# Nanobody mutations against a LytTR family regulator

The target was a LytTR family transcriptional regulator from Emticicia, possibly a single domain of it: MNANFNIKNDNLVRVGGHKKFNPSIIVLMEADINYTKVHLNSGKVIYVATNLKKLEERLATNVSFFRSHRSFIINLNHVINTCGEDTIQLANNKTVLVARRRKEALVQKLACLKMAV

The starting nanobody, numbered sequentially along its chain: QVQLQESGGGLVQAGGSLRLSCAASGRTFGVFGMGWFRQAPGKEREFVATVNLVFGRAVYADFVKGRFTLSRDNAKNMVYLQMNSLKPEDTAVYYCGAKGLFATGLRPEDFAYWGQGTQVTVSS

Predicted complex (target, then binder):
Amino acid sequence: MNANFNIKNDNLVRVGGHKKFNPSIIVLMEADINYTKVHLNSGKVIYVATNLKKLEERLATNVSFFRSHRSFIINLNHVINTCGEDTIQLANNKTVLVARRRKEALVQKLACLKMAV
Amino acid sequence: QVQLQESGGGLVQAGGSLRLSCAASGRTFGVFGMGWFRQAPGKEREFVATVNLVFGRAVYADFVKGRFTLSRDNAKNMVYLQMNSLKPEDTAVYYCGAKGLFATGLRPEDFAYWGQGTQVTVSS
Repeated sequence: MNANFNIKNDNLVRVGGHKKFNPSIIVLMEADINYTKVHLNSGKVIYVATNLKKLEERLATNVSFFRSHRSFIINLNHVINTCGEDTIQLANNKTVLVARRRKEALVQKLACLKMAV
Repeated sequence: QVQLQESGGGLVQAGGSLRLSCAASGRTFGVFGMGWFRQAPGKEREFVATVNLVFGRAVYADFVKGRFTLSRDNAKNMVYLQMNSLKPEDTAVYYCGAKGLFATGLRPEDFAYWGQGTQVTVSS
């Protein structure tokens, strides 16, 4: 069962051009050489030119999104488990890295969420 | 700095049920997984079940699937192992273990904290 951190009435997130999505359907955003891959819970992948730095800024007020690595922003509502020392499993069998320096921030954020459940 | 206390063990006839409890106390901020291992005499400690305290997912060893159910109560820092349809080969000391967020393996060395164990004896 995926985590549900009670996100409701979400403002749409503009990921590139005129593309806007409800945050709840975004699983993760992944840097590619020339694009950002926006992975949706449906399994669809949307390619946008907007980089992760700008997307992170747009998401700054959304508590469910976390920049885990220079190549990844993840939605904590779609986390299934942790894998190994530095990876997180998300919905749709996606696995992403957590940079070493980001691990403590992730622990802090998840500890707060653990206390809420 | 984390203390684990098991309870609920005892003697039961084959086919019977027991419910084990494990209470965590102390500095539980960094505890993200809790679970159960067992050790029969002369054998290595073996994985039984674990649950992720944030995401609620439980994982079971193949030999216990369908007979045992692991549940949690985060408000009380408790996990419970409901053991049904018990067999003599389930006889063992059952240990509660706890681990941090990134200790994702199911081996004993992936668990940083342990209780003292509770004896489960299933007679034929």

All structures here were computed, and each mutation's effect was inferred from those predictions rather than measured.

1. The first round tried L101R in the nanobody's CDR3. The leucine packed against target residues T82, L106, V107 and L110, and its backbone hydrogen-bonded to T82. The modelled interaction got weaker, so the starting design remained the current lead. No reliable pose emerged, probably because this largely hydrophobic patch accommodated a charge poorly.

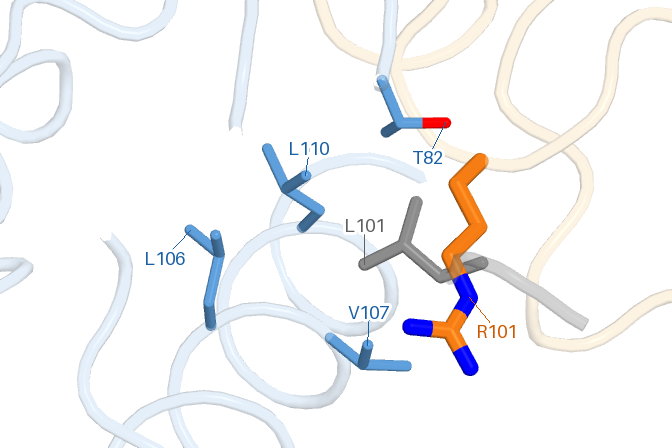
L101R beside target T82, L106, V107 and L110, with the old side chain gray, the new one orange and target residues blue. The close-ups each come from a single predicted structure, whose polar contacts are dashed; the text follows the consensus of the predictions, so the two can differ.

2. Next came V31P in CDR1, where the valine's backbone hydrogen-bonded to target K114. The modelled interface deteriorated, and the mutation was dropped. The variant could not be placed confidently. Proline lacks an amide hydrogen and restricts the backbone, either of which could have disturbed the loop.

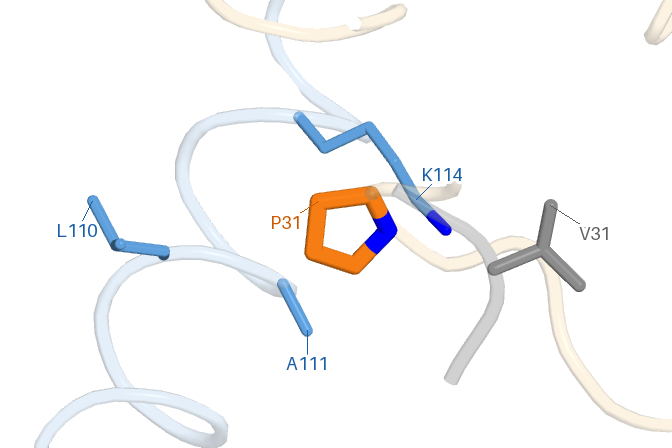
V31P, laid onto the earlier design's pose, near target L110, A111 and K114.

3. R57Y replaced a CDR2 arginine that only grazed target M1 and N81. The computed outcome was about the same, and the current lead stood. The tyrosine packed against target I80, apparently adding little in this setting.

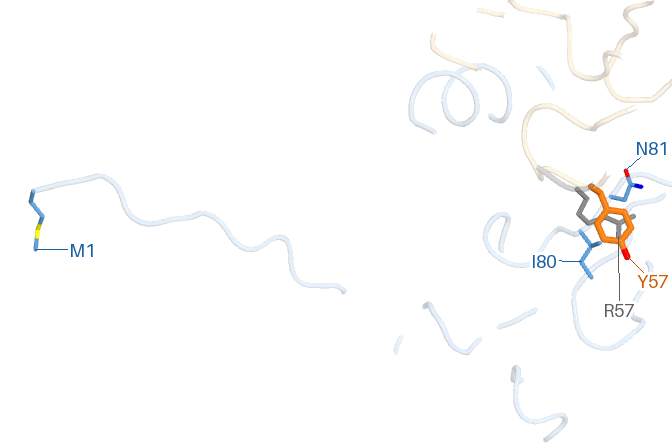
R57Y with target M1, I80 and N81.

4. This round paired R57Y with F29S in CDR1. F29 had rested on target Q108 and A111, while R57 brushed M1 and N81. The modelled interaction hardly changed, and neither mutation was kept. S29 merely skimmed target A111 and K114, Y57 packed against and hydrogen-bonded to N81, and binder F55 lost contact with I80. Gains and losses may have cancelled.

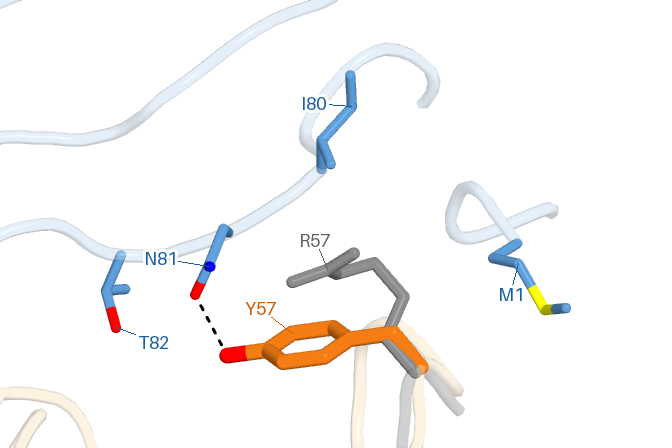
R57Y near target M1, I80, N81 and T82.

5. F29S was then tried alone, removing the ring that lay against target Q108 and A111. It was computed to be neutral and was set aside. Serine again only brushed A111 and K114, and binder F55 again left I80. The ring at position 29 seemed dispensable.

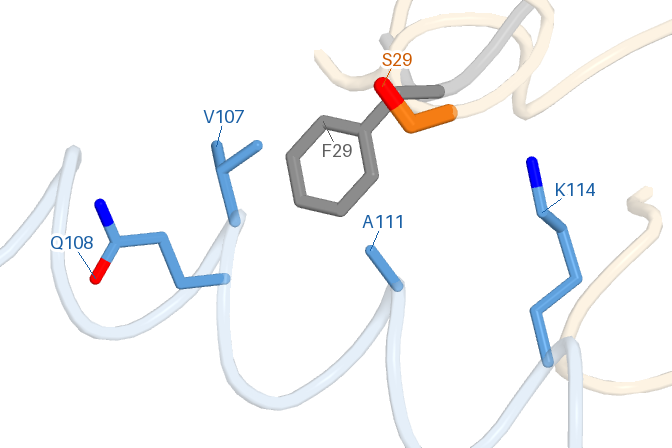
F29S with target V107, Q108, A111 and K114.

6. F29Q put a longer polar side chain in place of that ring on target Q108 and A111. The modelled interface held steady, as did the current lead. Glutamine lightly touched target V107, A111 and K114, and binder F55 lost its packing on A3. This again suggested that position 29 contributed little.

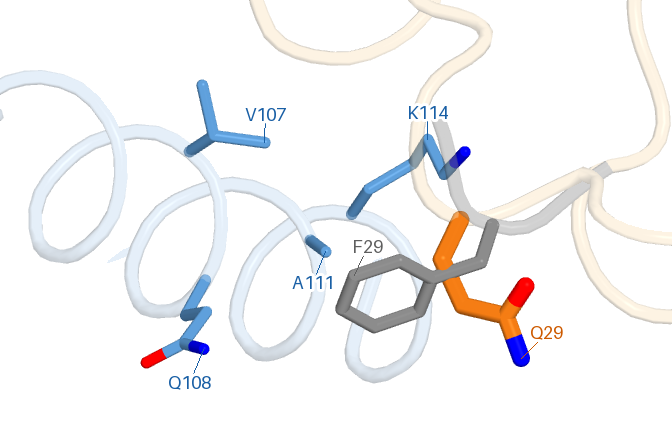
F29Q with target V107, Q108, A111 and K114.

7. F29S returned alongside V54A in CDR2. F29 had packed on target Q108 and A111, and V54 on F5 and K114. The modelled interaction got stronger, and the double mutant became the current lead. S29 grazed target A111 and K114, A54 grazed N4, F5 and K114, and binder F55 lost contact with A3. Since F29S alone was neutral, V54A was the likelier contributor, though it was never tested separately. The contacts did not explain the gain.

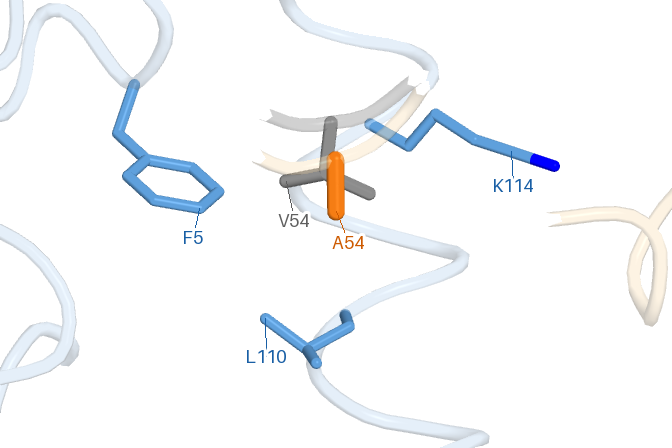
V54A beside target F5, L110 and K114.

8. On this new background, R57K exchanged an arginine that lightly touched target I80 and N81 for another cation. The computed result was much the same, and the mutation was left behind. Lysine made no stable target contact, and binder F55 lost its packing on F5. Presumably the arginine had offered little to lose.

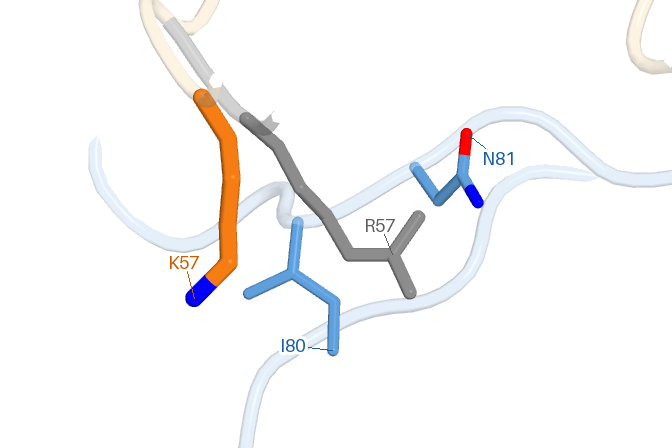
R57K near target I80 and N81.

9. F102V altered a CDR3 phenylalanine lying against target T82, E85 and K103. The modelled interface deteriorated sharply, so F102 stayed. There was no dependable pose to inspect, but valine was probably too short to replace a broad ring resting on the carbon-rich parts of these polar residues.

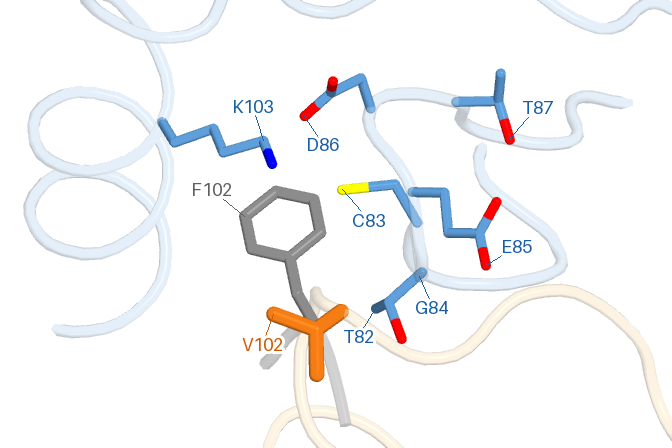
F102V with target T82, C83, G84, E85, D86, T87 and K103.

10. T104S removed a methyl group from a CDR3 threonine that packed on target T82 and C83 and hydrogen-bonded to the G84 backbone. The modelled interaction was essentially unchanged, and the current lead kept threonine. Serine packed only on G84, and binder F55 lost contact with F5. The threonine's extra contacts appeared to matter little.

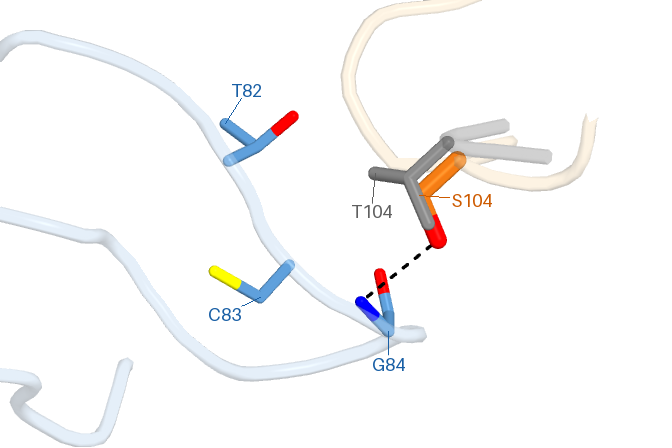
T104S against target T82, C83 and G84.

11. L101V shortened the binder leucine that packed on target T82, L106, V107 and L110 and made a backbone hydrogen bond to T82. This was computed to be unfavorable and was discarded. No confident placement was found. Taken with L101R, the result suggested that the patch needed leucine's reach and shape as well as its hydrophobicity.

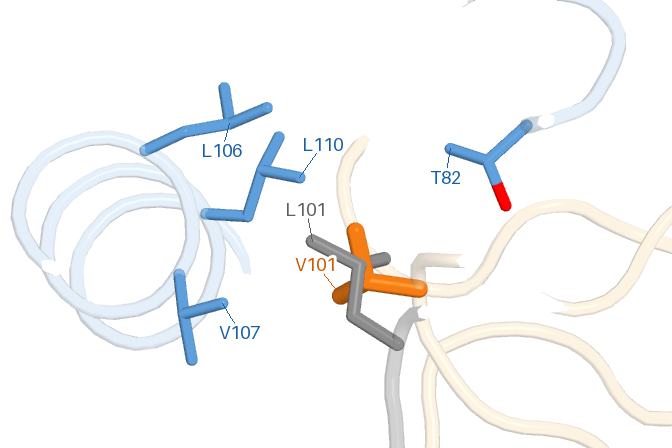
L101V with target T82, L106, V107 and L110.

12. F55W enlarged a CDR2 ring that packed on target F5, V79, N81 and L110, at a position whose backbone hydrogen-bonded to N4. The modelled interface improved, and F55W joined the current lead. Tryptophan packed on V79 and L110 and hydrogen-bonded to the backbone of target L76. Binder N52 gained a hydrogen bond to N81, while binder T104 lost its bond to G84. The indole probably suited this site by combining a hydrophobic face with an NH donor, which phenylalanine's ring lacks.

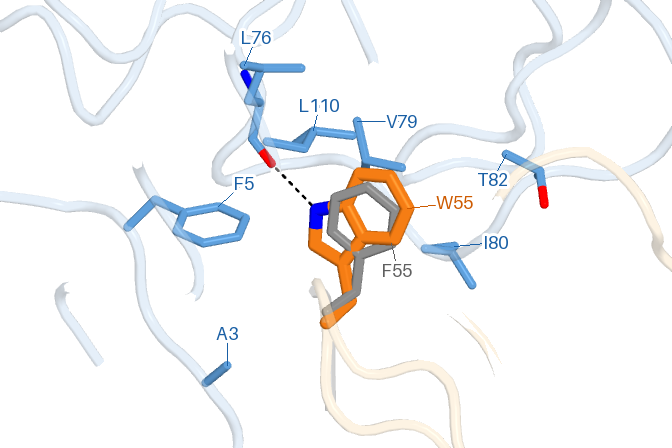
F55W among target A3, F5, L76, V79, I80, T82 and L110.

13. F32Y in CDR1 was combined with T104S. F32 had packed on target V107, L110, A111 and K114, and T104 on T82 and C83. The modelled interaction got much weaker, and both mutations were dropped. The pose was uncertain. T104S had been neutral on an earlier background, so suspicion fell on F32Y, whose hydroxyl may have fitted poorly against a mostly nonpolar helix face.

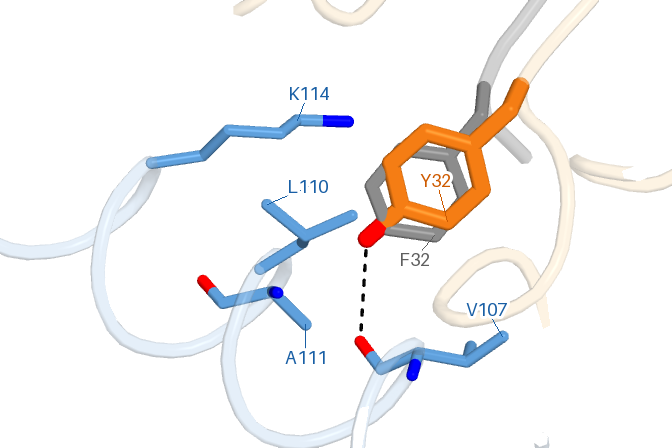
F32Y beside target V107, L110, A111 and K114.

14. A54D introduced an acid where the binder's alanine just brushed target L110 and K114. It was computed to be strongly unfavorable, and alanine was retained. No trustworthy pose resulted. Although K114 offered a possible salt bridge, a carboxylate may have been costly to bury near L110.

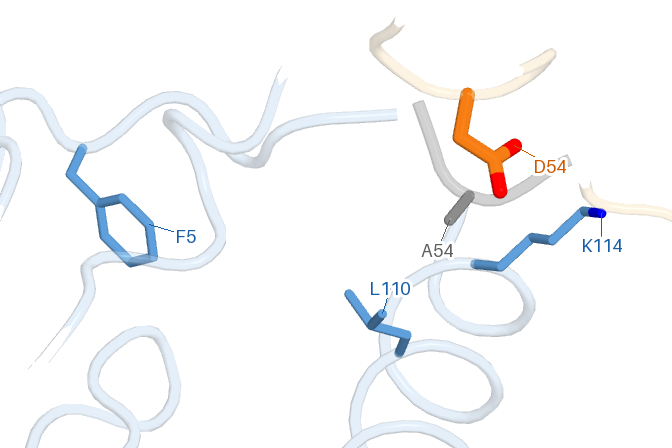
A54D near target F5, L110 and K114.

15. F32K put lysine in place of the binder ring on target V107, L110, A111 and K114. The modelled interface deteriorated greatly, leaving the current lead in place. The variant had no reliable pose. Losing the ring and bringing a positive charge toward hydrophobic residues and K114 were both plausible causes.

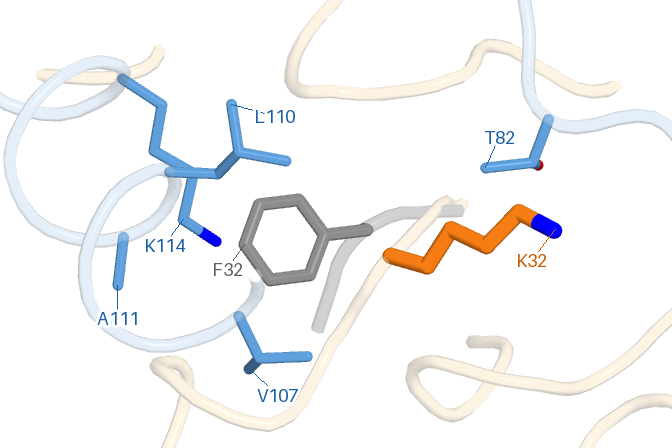
F32K, laid onto the earlier design's pose, with target T82, V107, L110, A111 and K114.

16. R57Y was tried on the current lead, whose arginine now packed on target I80. The modelled interaction got much stronger, and the mutation was kept. Tyrosine packed on both I80 and N81, while binder V31 lost its backbone hydrogen bond to K114. The same mutation had made no difference in rounds 3 and 4, so nearby A54 and W55 may have helped seat the ring against this strand. The contacts alone did not account for the size of the gain.

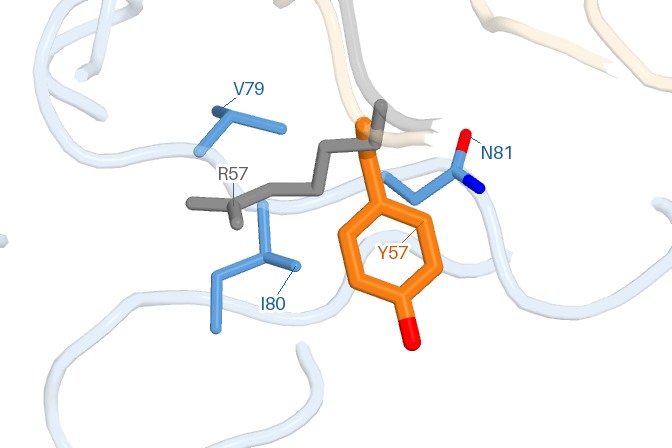
R57Y against target V79, I80 and N81.

The best design carried F29S, V54A, F55W and R57Y, and its confidently modelled interface was far better than the starting one: QVQLQESGGGLVQAGGSLRLSCAASGRTSGVFGMGWFRQAPGKEREFVATVNLAWGYAVYADFVKGRFTLSRDNAKNMVYLQMNSLKPEDTAVYYCGAKGLFATGLRPEDFAYWGQGTQVTVSS

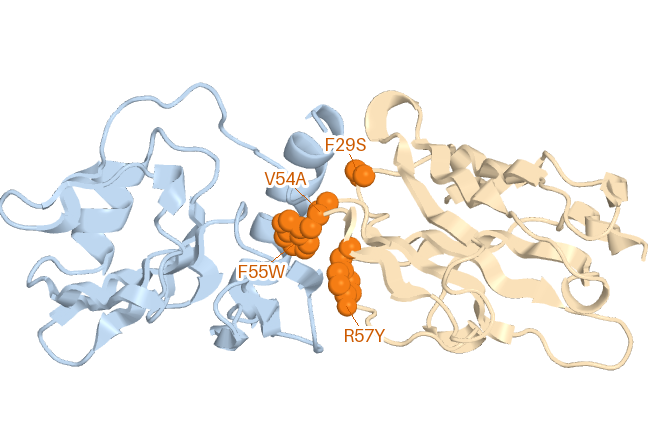
The final complex, with the target pale blue, the binder pale orange and side chains that differ from the start as orange spheres.

For this target, the predictions favored hydrophobic side chains of the right size along the K103 to K114 helix and the I80 to T82 strand. Binder F32 covered target V107, L110, A111 and K114, L101 bridged T82 and the helix, and F102 lay across T82, E85, D86, V98 and K103. In CDR2, the preference was for tryptophan at 55, reaching the target's L76 backbone, with tyrosine at 57 on I80 and N81 once A54 and W55 were present. Binder N52 and framework N74 added hydrogen bonds to target N81 and the K114 backbone, though neither was varied.

Binder positions 29 and 104 tolerated serine, and a small nonpolar residue appeared to suit 54. The predictions argued against lysine and probably tyrosine at 32, aspartate at 54, arginine at 101, shrinking 101 or 102 to valine, and proline at 31.